An antibody Fv against cytochrome c552, mutant by mutant

The target is cytochrome c552 from Aquificota: MKKLLLAGLAVAGLTFAADGKAIFQQKGCGSCHQANVDTVGPSLKKIAQAYAGKEDQLIKFLKGEAPAIVDPAKEAIMKPQLTMLKGLSDAELKALADFILSHK

The starting Fv is: VH: QVQLVQSGAEVKKPGASVKVSCKASGYNFTFHIYNWVRQAPGQGLEWMGWILVMANYANYAQKVQGRVTMTADTSTSTAYMDLRSLRSDDTAVYYCARNPQGTGDHDGPYMEVWGQGTTVTVSS VL: DIVMTQTPLSLSVTPGQPASISCKSSQSPLDDDDYNYTYWYLQKPGQPPQLLIYENSNRASGVPDRFSGSGSGTDFTLKISRVEAEDVGIYYCMQFYDNPYTFGQGTKVEIK

Predicted starting complex, target first:
Amino acid sequence: MKKLLLAGLAVAGLTFAADGKAIFQQKGCGSCHQANVDTVGPSLKKIAQAYAGKEDQLIKFLKGEAPAIVDPAKEAIMKPQLTMLKGLSDAELKALADFILSHK
Amino acid sequence: QVQLVQSGAEVKKPGASVKVSCKASGYNFTFHIYNWVRQAPGQGLEWMGWILVMANYANYAQKVQGRVTMTADTSTSTAYMDLRSLRSDDTAVYYCARNPQGTGDHDGPYMEVWGQGTTVTVSS
Amino acid sequence: DIVMTQTPLSLSVTPGQPASISCKSSQSPLDDDDYNYTYWYLQKPGQPPQLLIYENSNRASGVPDRFSGSGSGTDFTLKISRVEAEDVGIYYCMQFYDNPYTFGQGTKVEIK
Repeated sequence: MKKLLLAGLAVAGLTFAADGKAIFQQKGCGSCHQANVDTVGPSLKKIAQAYAGKEDQLIKFLKGEAPAIVDPAKEAIMKPQLTMLKGLSDAELKALADFILSHK
Repeated sequence: QVQLVQSGAEVKKPGASVKVSCKASGYNFTFHIYNWVRQAPGQGLEWMGWILVMANYANYAQKVQGRVTMTADTSTSTAYMDLRSLRSDDTAVYYCARNPQGTGDHDGPYMEVWGQGTTVTVSS
Repeated sequence: DIVMTQTPLSLSVTPGQPASISCKSSQSPLDDDDYNYTYWYLQKPGQPPQLLIYENSNRASGVPDRFSGSGSGTDFTLKISRVEAEDVGIYYCMQFYDNPYTFGQGTKVEIK
């Protein structure tokens, strides 16, 4: 008779961290936002510069709860795309915002 | 395997329109920008514009602005280029070409996957 | 418009010998962080263009290491260390920095 004495806890710590780059890719944000080049949407560099020190305002925008501060003329195109973010937790939204803001 | 398959050759008269299709095979049609590039006989490459499928938003080279419309149909994974008021100097091979999906790294835009081309001949 | 000027426009090479193609831009296709928006494409006879080099110096997937890109400012170079028969075609440099995105005139590479 063989005992299965497995203390398998090794994986538990890997399941909690939100990955802002992965969320950016999974939600198709790169369709509108390149790192350094404006396309339909402003570059991530421009966004990060505009929202420096204003992460809470960026998170509110991503939730659809604040107006755009970068290129307001494109807000009508961008705002409907934010519906893709509705299922994200606050931790996931913060991870996405942190990833965006890292482009300085 | 990602492929772009374009519609067949067209012969048109001056003043007509042409609509070229570019059907994507793959998982992420809506997450890409699709460029249109043309090549007149014996000439170089000329960028005409691109469409961002996700937002249904197109950006055109000024030379063709007003005569071109770029659209996409997500249900069939197909991009379209409609060129109106054709002239003889619109005779060319028309290519669609897909940019990579942006990762948010230092990826720049470039045309990584090309269709086979569609020959459009405009003659009286 | 950014003008991309290639030299030479035609190049005839003995197999196994090197080839070099110059591309000059009328204004720099580099951003404020020196990110390079210069690209090289090859159009083989009867084929659509294919990407060779992206962002000045990176080989696209499946491109042999005999191809290399270099340059900065407004001066860019594509080198083929040993030209093979399969390398014949028209080579284009391209900038993806500013609308309209523009190609050079092309350099036709032939085997002697």

The site combines a helical stretch of the target from Lys21 to Cys32, the loop from His33 to Val40, and more distant residues including Ile77, Met84, Phe99 and His103. Numbering is sequential along each chain. Binder residues always carry VH or VL, and unlabelled residues belong to the target. Every structure and outcome here comes from computation, not from an assay. Each mutant is compared with the baseline, the best design so far, and its mutations are kept only if it improves on that design.

The first mutant combines VH G104Y with VL Y37F. The backbone of VH Gly104 hydrogen-bonds to His103, and VL Tyr37 rests against Val37. Predicted affinity decreases. The mutant cannot be placed on the target with confidence, so there are no new contacts to read. A ring may fit poorly where glycine stood, but the two mutations are not separated.

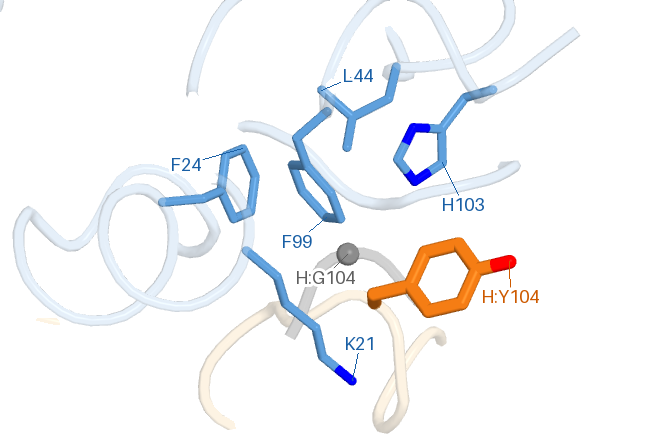
VH G104Y near target Lys21, Phe24, Leu44, Phe99 and His103, with the old side chain in gray, the new one in orange and the target in blue. These views use one predicted model apiece and draw its polar contacts as dashes; the description keeps to bonds found in a majority of the models.

VH T103D/P109L changes two positions in CDR-H3, where VH Thr103 lies against Gln25 and VH Pro109 only grazes Gln34. The calculation favors the pair, which becomes the baseline. VH Asp103 reaches Lys21 as well as Gln25, VH Leu109 covers Gln34, Val37 and Thr39, and VH Asp107 gains a hydrogen bond to the Asn36 backbone. An acid beside a lysine and a leucine over a valine are both plausible contributors.

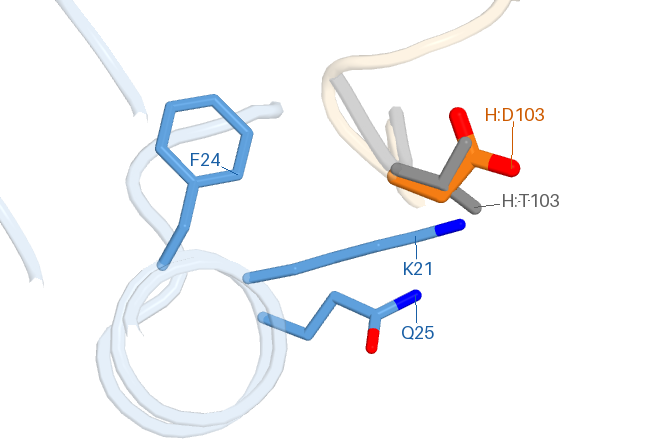
VH T103D with target Lys21, Phe24 and Gln25.

VL Y35D/Y37F replaces two tyrosines that touch Asn36 and Val37, respectively. Predicted affinity is essentially unchanged. Both new residues keep the same partners, suggesting that neither the first ring nor the second hydroxyl is essential.

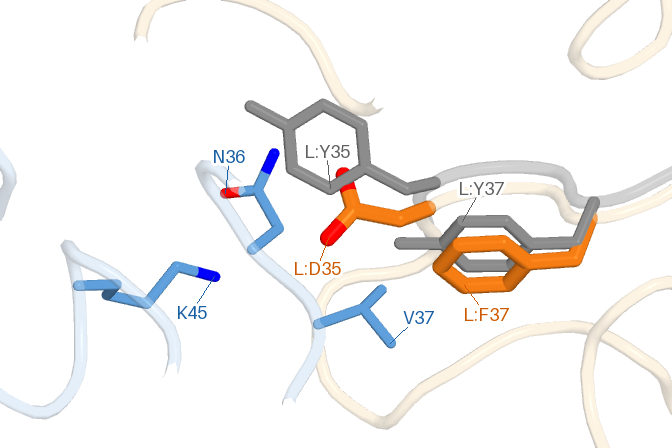
VL Y35D/Y37F with target Asn36, Val37 and Lys45.

Next is VH F31H/G102S. VH Phe31 sits on Lys27 and Gly28, while VH Gly102 brushes Phe24, Gln25 and Gly30. Predicted affinity increases, and both mutations are carried forward. VH His31 keeps that packing and adds a hydrogen bond to the Gln26 backbone. VH Ser102 pairs backbone to backbone with Gly30, touches Gln34 and bonds to the Ala35 backbone, while VH Gln101 also gains a bond to Gly30. Small polar groups probably suit this exposed main chain.

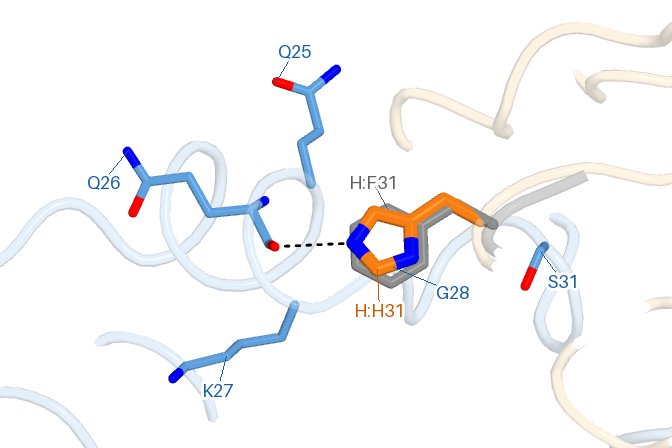
VH F31H with target Gln26, Lys27, Gly28 and Ser31.

VL F96Y adds a hydroxyl to a CDR-L3 ring that has no consistent contact with the target. The calculation finds no real difference. The tyrosine finds no lasting partner either, and the baseline stands.

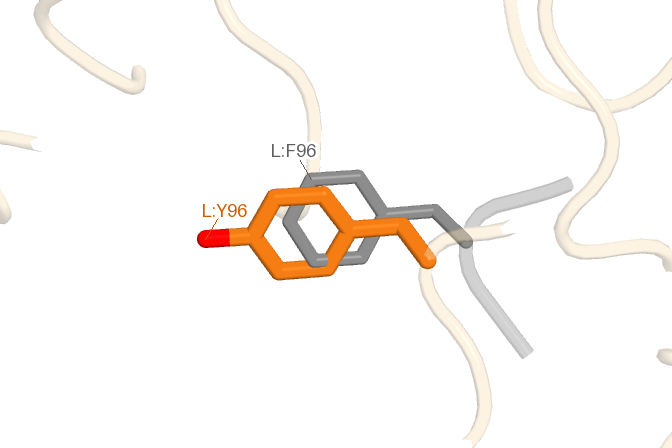
VL F96Y, with no target residue near enough to draw.

VH Y57R exchanges a ring lying on Val40 for a long, charged side chain. Predicted affinity holds level. VH Arg57 touches both Val40 and Ile77, so its aliphatic stem can apparently stand in for the ring.

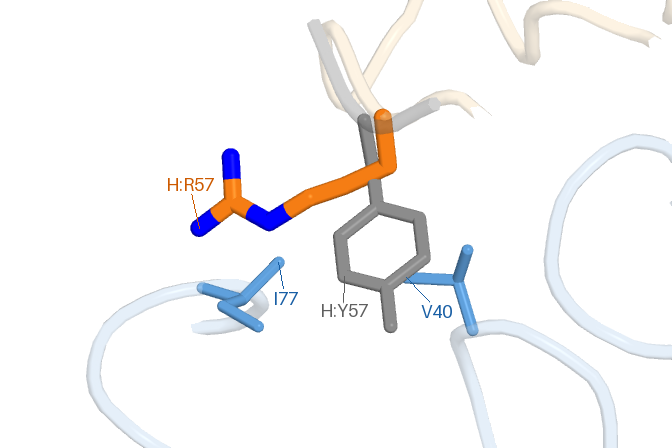
VH Y57R with target Val40 and Ile77.

VH S102F/G104I comes with VL D33R. VH Ser102 bonds to Gly30 and Ala35, VH Gly104 bonds to His103, and VL Asp33 forms a salt bridge with Lys45. This mutant is strongly disfavored by the calculation, which yields no reliable binding mode. Crowding in CDR-H3 could be responsible, as could a positive charge facing Lys45.

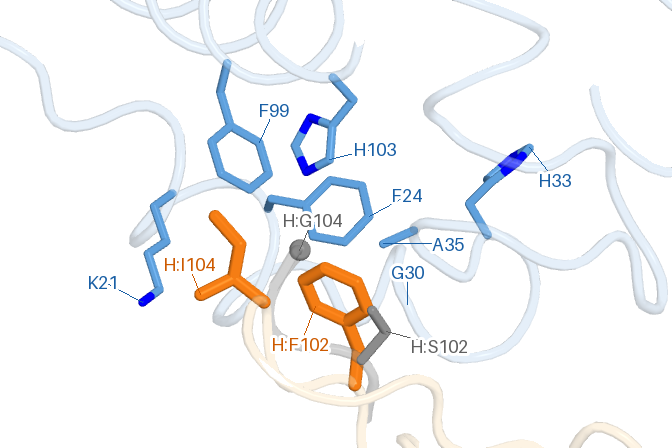
VH S102F/G104I with target Phe24, Gly30, Ala35, Phe99 and His103.

Another mutant joins VH L52V/M54Q to VL F96Y. VH Leu52 touches Ser31, Cys32 and Val40, VH Met54 touches Gly28 and Met84, and VL Phe96 has no regular partner. The calculation favors it, and all three mutations enter the baseline. VH Val52 keeps Ser31 and Val40, VH Gln54 keeps Met84, and VL Tyr96 remains unengaged. Elsewhere, VH Gln101 gains a bond to the Cys29 backbone and VH Asp103 a salt bridge with Lys21. Since VL F96Y alone was neutral, the likelier cause is the CDR-H2 pair, perhaps by letting CDR-H3 settle more closely.

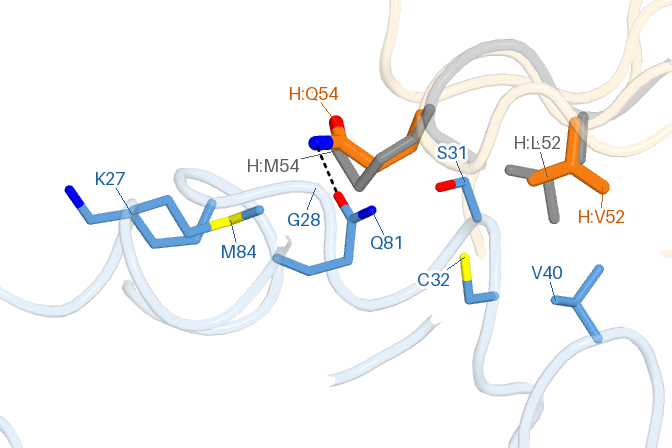
VH L52V/M54Q with target Gly28, Ser31, Cys32, Val40 and Met84.

Now consider VH D105I with VL D31F/Y37F. VH Asp105 forms a salt bridge with Lys21, touches Phe99 and hydrogen-bonds to His103. VL Asp31 skims Asn36, and VL Tyr37 meets Val37. Predicted affinity decreases. The phenylalanines lie on Asn36 and Val37, while VH Ile105 touches Lys21 and Phe99 but can make neither polar interaction. The lost acid is a likely cause, although the salt bridge to Lys45 also shifts from VL Asp33 to VL Asp32.

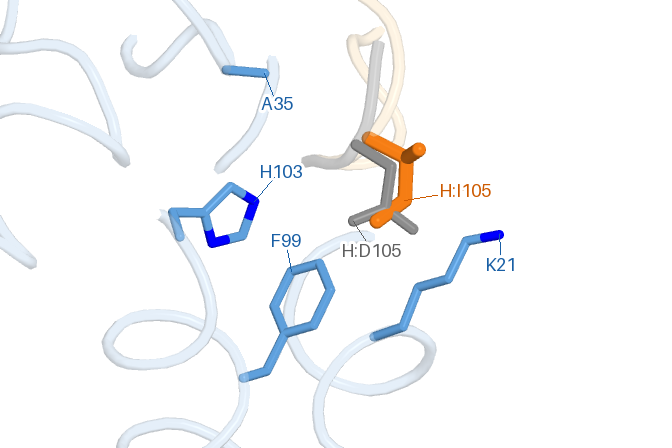
VH D105I with target Lys21, Ala35, Phe99 and His103.

VL P100L alters a CDR-L3 proline that makes no sustained contact with the target. Predicted affinity increases, making this the new baseline. The leucine stays off the target too, but VL Tyr96 now packs against Val37 and Thr39 and hydrogen-bonds to the Asp38 backbone. Proline restricts the main chain, so its removal may let the loop bring that tyrosine into place.

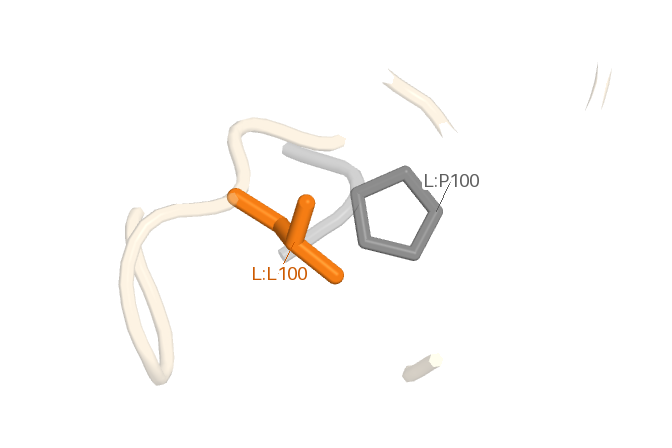
VL P100L, with the old binder overlaid on the new pose and no target residue close enough to show.

In VH D103T/L109S, the residues replaced are VH Asp103, which touches Gln25 and pairs with Lys21, and VH Leu109, which covers Gln34 and Val37. Predicted affinity decreases sharply. VH Thr103 retains only Gln25, and VH Ser109 hardly reaches the target loop. VH Gln101 also loses its packing on Gln25 and Gly28 and its bond to Cys29. Weakening two supports at once seems to loosen the wider CDR-H3 interface.

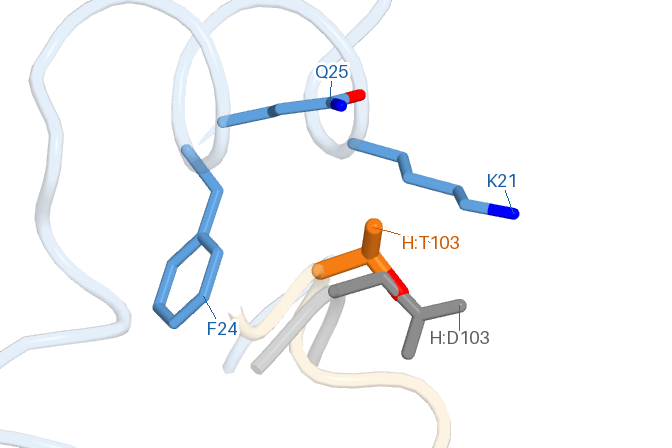
VH D103T with target Lys21, Phe24 and Gln25.

VH D103N/L109F changes the same two residues, with their contacts at Lys21, Gln25, Gln34 and Val37. It comes with VL Y96W, at the tyrosine that engages Val37, Asp38 and Thr39. The calculation strongly disfavors the combination. VH Asn103 stays beside Lys21 but has no charge for a salt bridge, VH Phe109 trades Val37 for Thr39, and VL Trp96 keeps only Val37. VH Gln101 loses its bonds to Cys29 and Gly30. These similar-looking substitutes appear to miss the charge or shape required, though their shares are unknown.

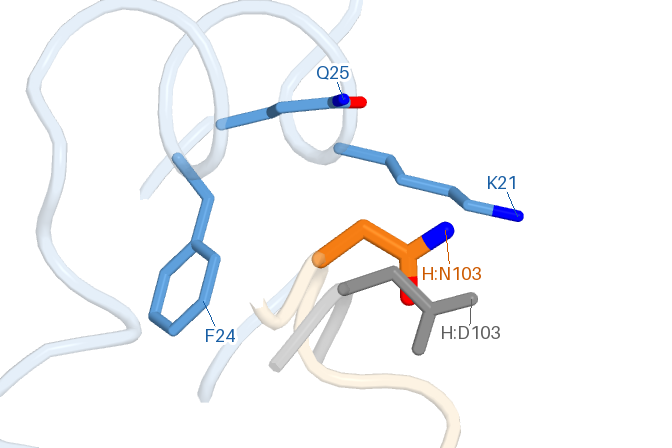
VH D103N with target Lys21, Phe24 and Gln25.

VH G104F is paired with VL D34V. The glycine bonds to His103 through its backbone, and the aspartate has no stable target contact. The mutant is disfavored by the calculation. VL Val34 remains uninvolved, while VH Phe104 packs against Phe99, Ser102 and His103. However, the backbone bond is gone, along with the VH Gln101 bond to Cys29 and the VH Asp103 packing on Lys21. The ring probably wins its contacts by displacing its neighbors.

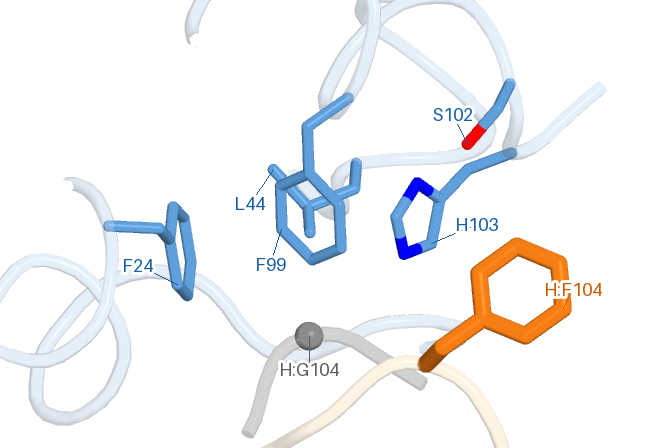
VH G104F with target Phe24, Phe99, Ser102 and His103.

VH H31F restores the starting residue where the histidine now touches just Gly28. Predicted affinity scarcely moves, so the histidine stays. VH Phe31 spreads over Gln26, Lys27 and Gly28 to no net benefit. This suggests that the earlier gain from VH F31H/G102S owed more to the serine, although the background has since changed.

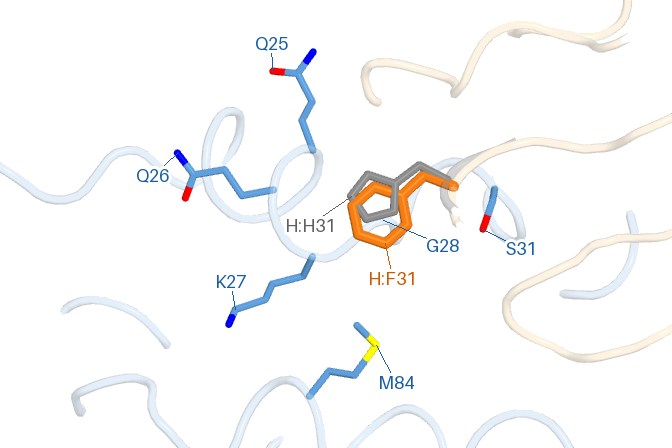
VH H31F with target Gln26, Lys27 and Gly28.

VH H106L with VL N99E replaces a histidine that only just reaches Ala35 and an asparagine resting on Thr39. The calculation is indifferent. VH Leu106 is equally marginal, while VL Glu99 keeps Thr39 and adds a salt bridge with Lys74. That bridge may be too exposed to water to matter, or may be offset by VH Leu109 slipping off Val37.

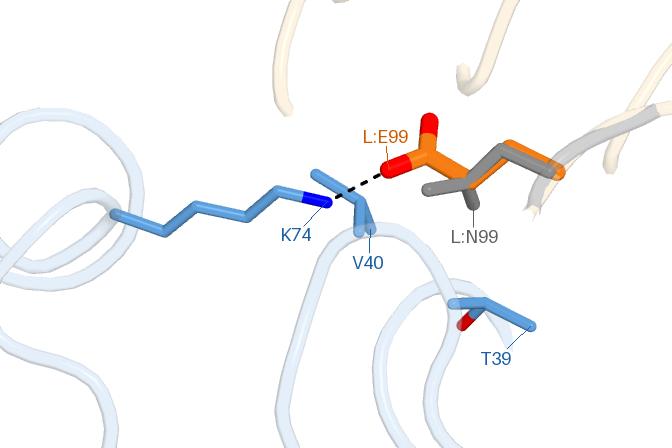
VL N99E with target Thr39, Val40 and Lys74.

VH V52I/G108F/L109Y enlarges three residues. VH Val52 touches Ser31 and Val40, the VH Gly108 backbone bonds to Gln34, and VH Leu109 lies over Gln34 and Val37. A large decrease in predicted affinity follows. VH Ile52 adds Cys32 and VH Phe108 preserves the backbone bond, but VH Tyr109 keeps only Val37. VH Gln101 loses its Cys29 bond and its packing on Gln25 and Gly28, which suggests that the combined bulk disturbs how CDR-H3 sits.

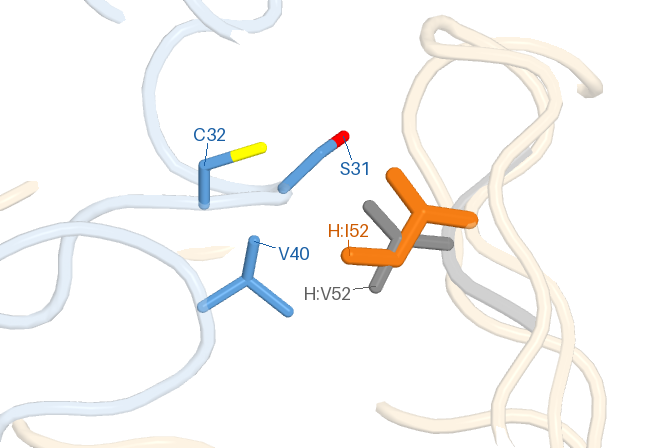
VH V52I with target Ser31, Cys32 and Val40.

With VH H31Q/D105S/L109F, the contacts at stake are VH His31 on Gly28, the VH Asp105 salt bridge with Lys21, and VH Leu109 on Gln34 and Val37. The result is heavily disfavored by the calculation. VH Gln31 adds a bond to the Gln26 backbone, but VH Ser105 offers Lys21 only a neutral hydrogen bond. VH Phe109 again leaves Val37 for Thr39, and VH Gln101 again loses Cys29. The CDR-H3 mutations are the likelier causes, since both positions have been changed in other disfavored mutants.

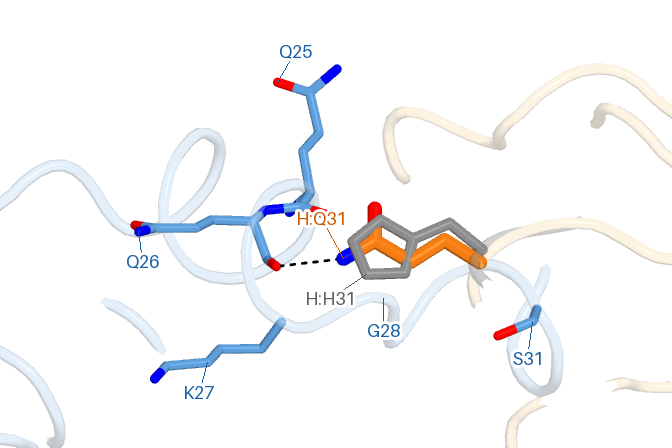
VH H31Q with target Gln25, Gln26, Lys27 and Gly28.

VH H31N/Q54W/Y57F involves CDR-H1 and CDR-H2. VH His31 touches Gly28, VH Gln54 bonds to the Lys27 backbone and packs against Gly28 and Met84, and VH Tyr57 covers Val40 and Ile77. Predicted affinity decreases markedly. VH Asn31 and VH Phe57 preserve their contacts, but VH Trp54 keeps only Met84. The VH Gln101 bond to Cys29 and the VH Asp103 salt bridge also disappear. The bulky tryptophan is the natural suspect, though it is not tested alone.

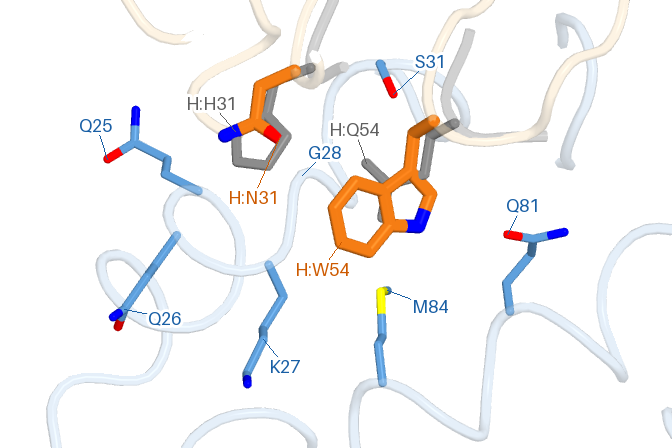
VH H31N/Q54W with target Lys27, Gly28, Gln81 and Met84.

The best design overall carries VH F31H/L52V/M54Q/G102S/T103D/P109L and VL F96Y/P100L. Its modelled interface is confident, and its predicted affinity is far above that of the starting Fv.

Its sequence is: VH: QVQLVQSGAEVKKPGASVKVSCKASGYNFTHHIYNWVRQAPGQGLEWMGWIVVQANYANYAQKVQGRVTMTADTSTSTAYMDLRSLRSDDTAVYYCARNPQSDGDHDGLYMEVWGQGTTVTVSS VL: DIVMTQTPLSLSVTPGQPASISCKSSQSPLDDDDYNYTYWYLQKPGQPPQLLIYENSNRASGVPDRFSGSGSGTDFTLKISRVEAEDVGIYYCMQYYDNLYTFGQGTKVEIK

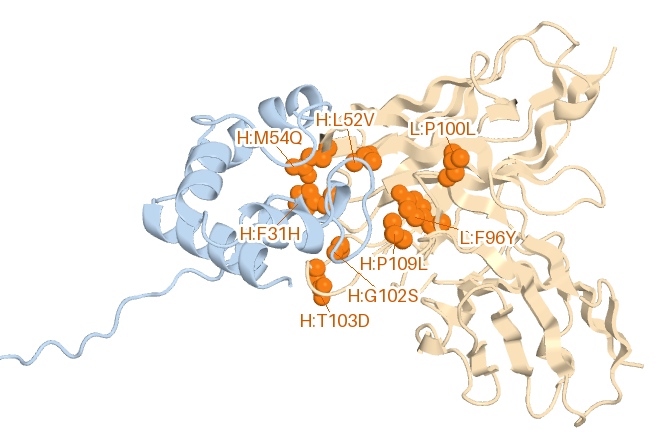
The final complex, with the target in pale blue, the binder in pale orange and side chains that differ from the start as orange spheres.

Against this target, the predictions favor a CDR-H3 that hydrogen-bonds to exposed main chain. VH Gln101 engages Gln25, Cys29 and Gly30, a small serine at VH 102 meets Gly30, and VH Asp107 reaches Ala35 and Asn36. Glycines at VH 104 and 108 lend their own backbones to His103 and Gln34. Acids at VH 103 and 105 are preferred beside Lys21.

Around that core, the predictions favor leucine at VH 109 over Gln34 and Val37, valine at VH 52 against Ser31 and Val40, and glutamine at VH 54 between Lys27 and Met84. Tyrosine at VL 96 serves Val37 to Thr39 once leucine replaces proline at VL 100. VH 31 and 57 and VL 35, 37 and 99 tolerate some substitution.

The changes to avoid, inferred from mutants with several mutations each, are removing either acid near Lys21, putting bulk at VH 54, 102, 104 or 108, and swapping VH Leu109 for serine or an aromatic ring. In these predictions, extra contacts at a mutated residue count for little when the hydrogen bonds around VH Gln101 are lost.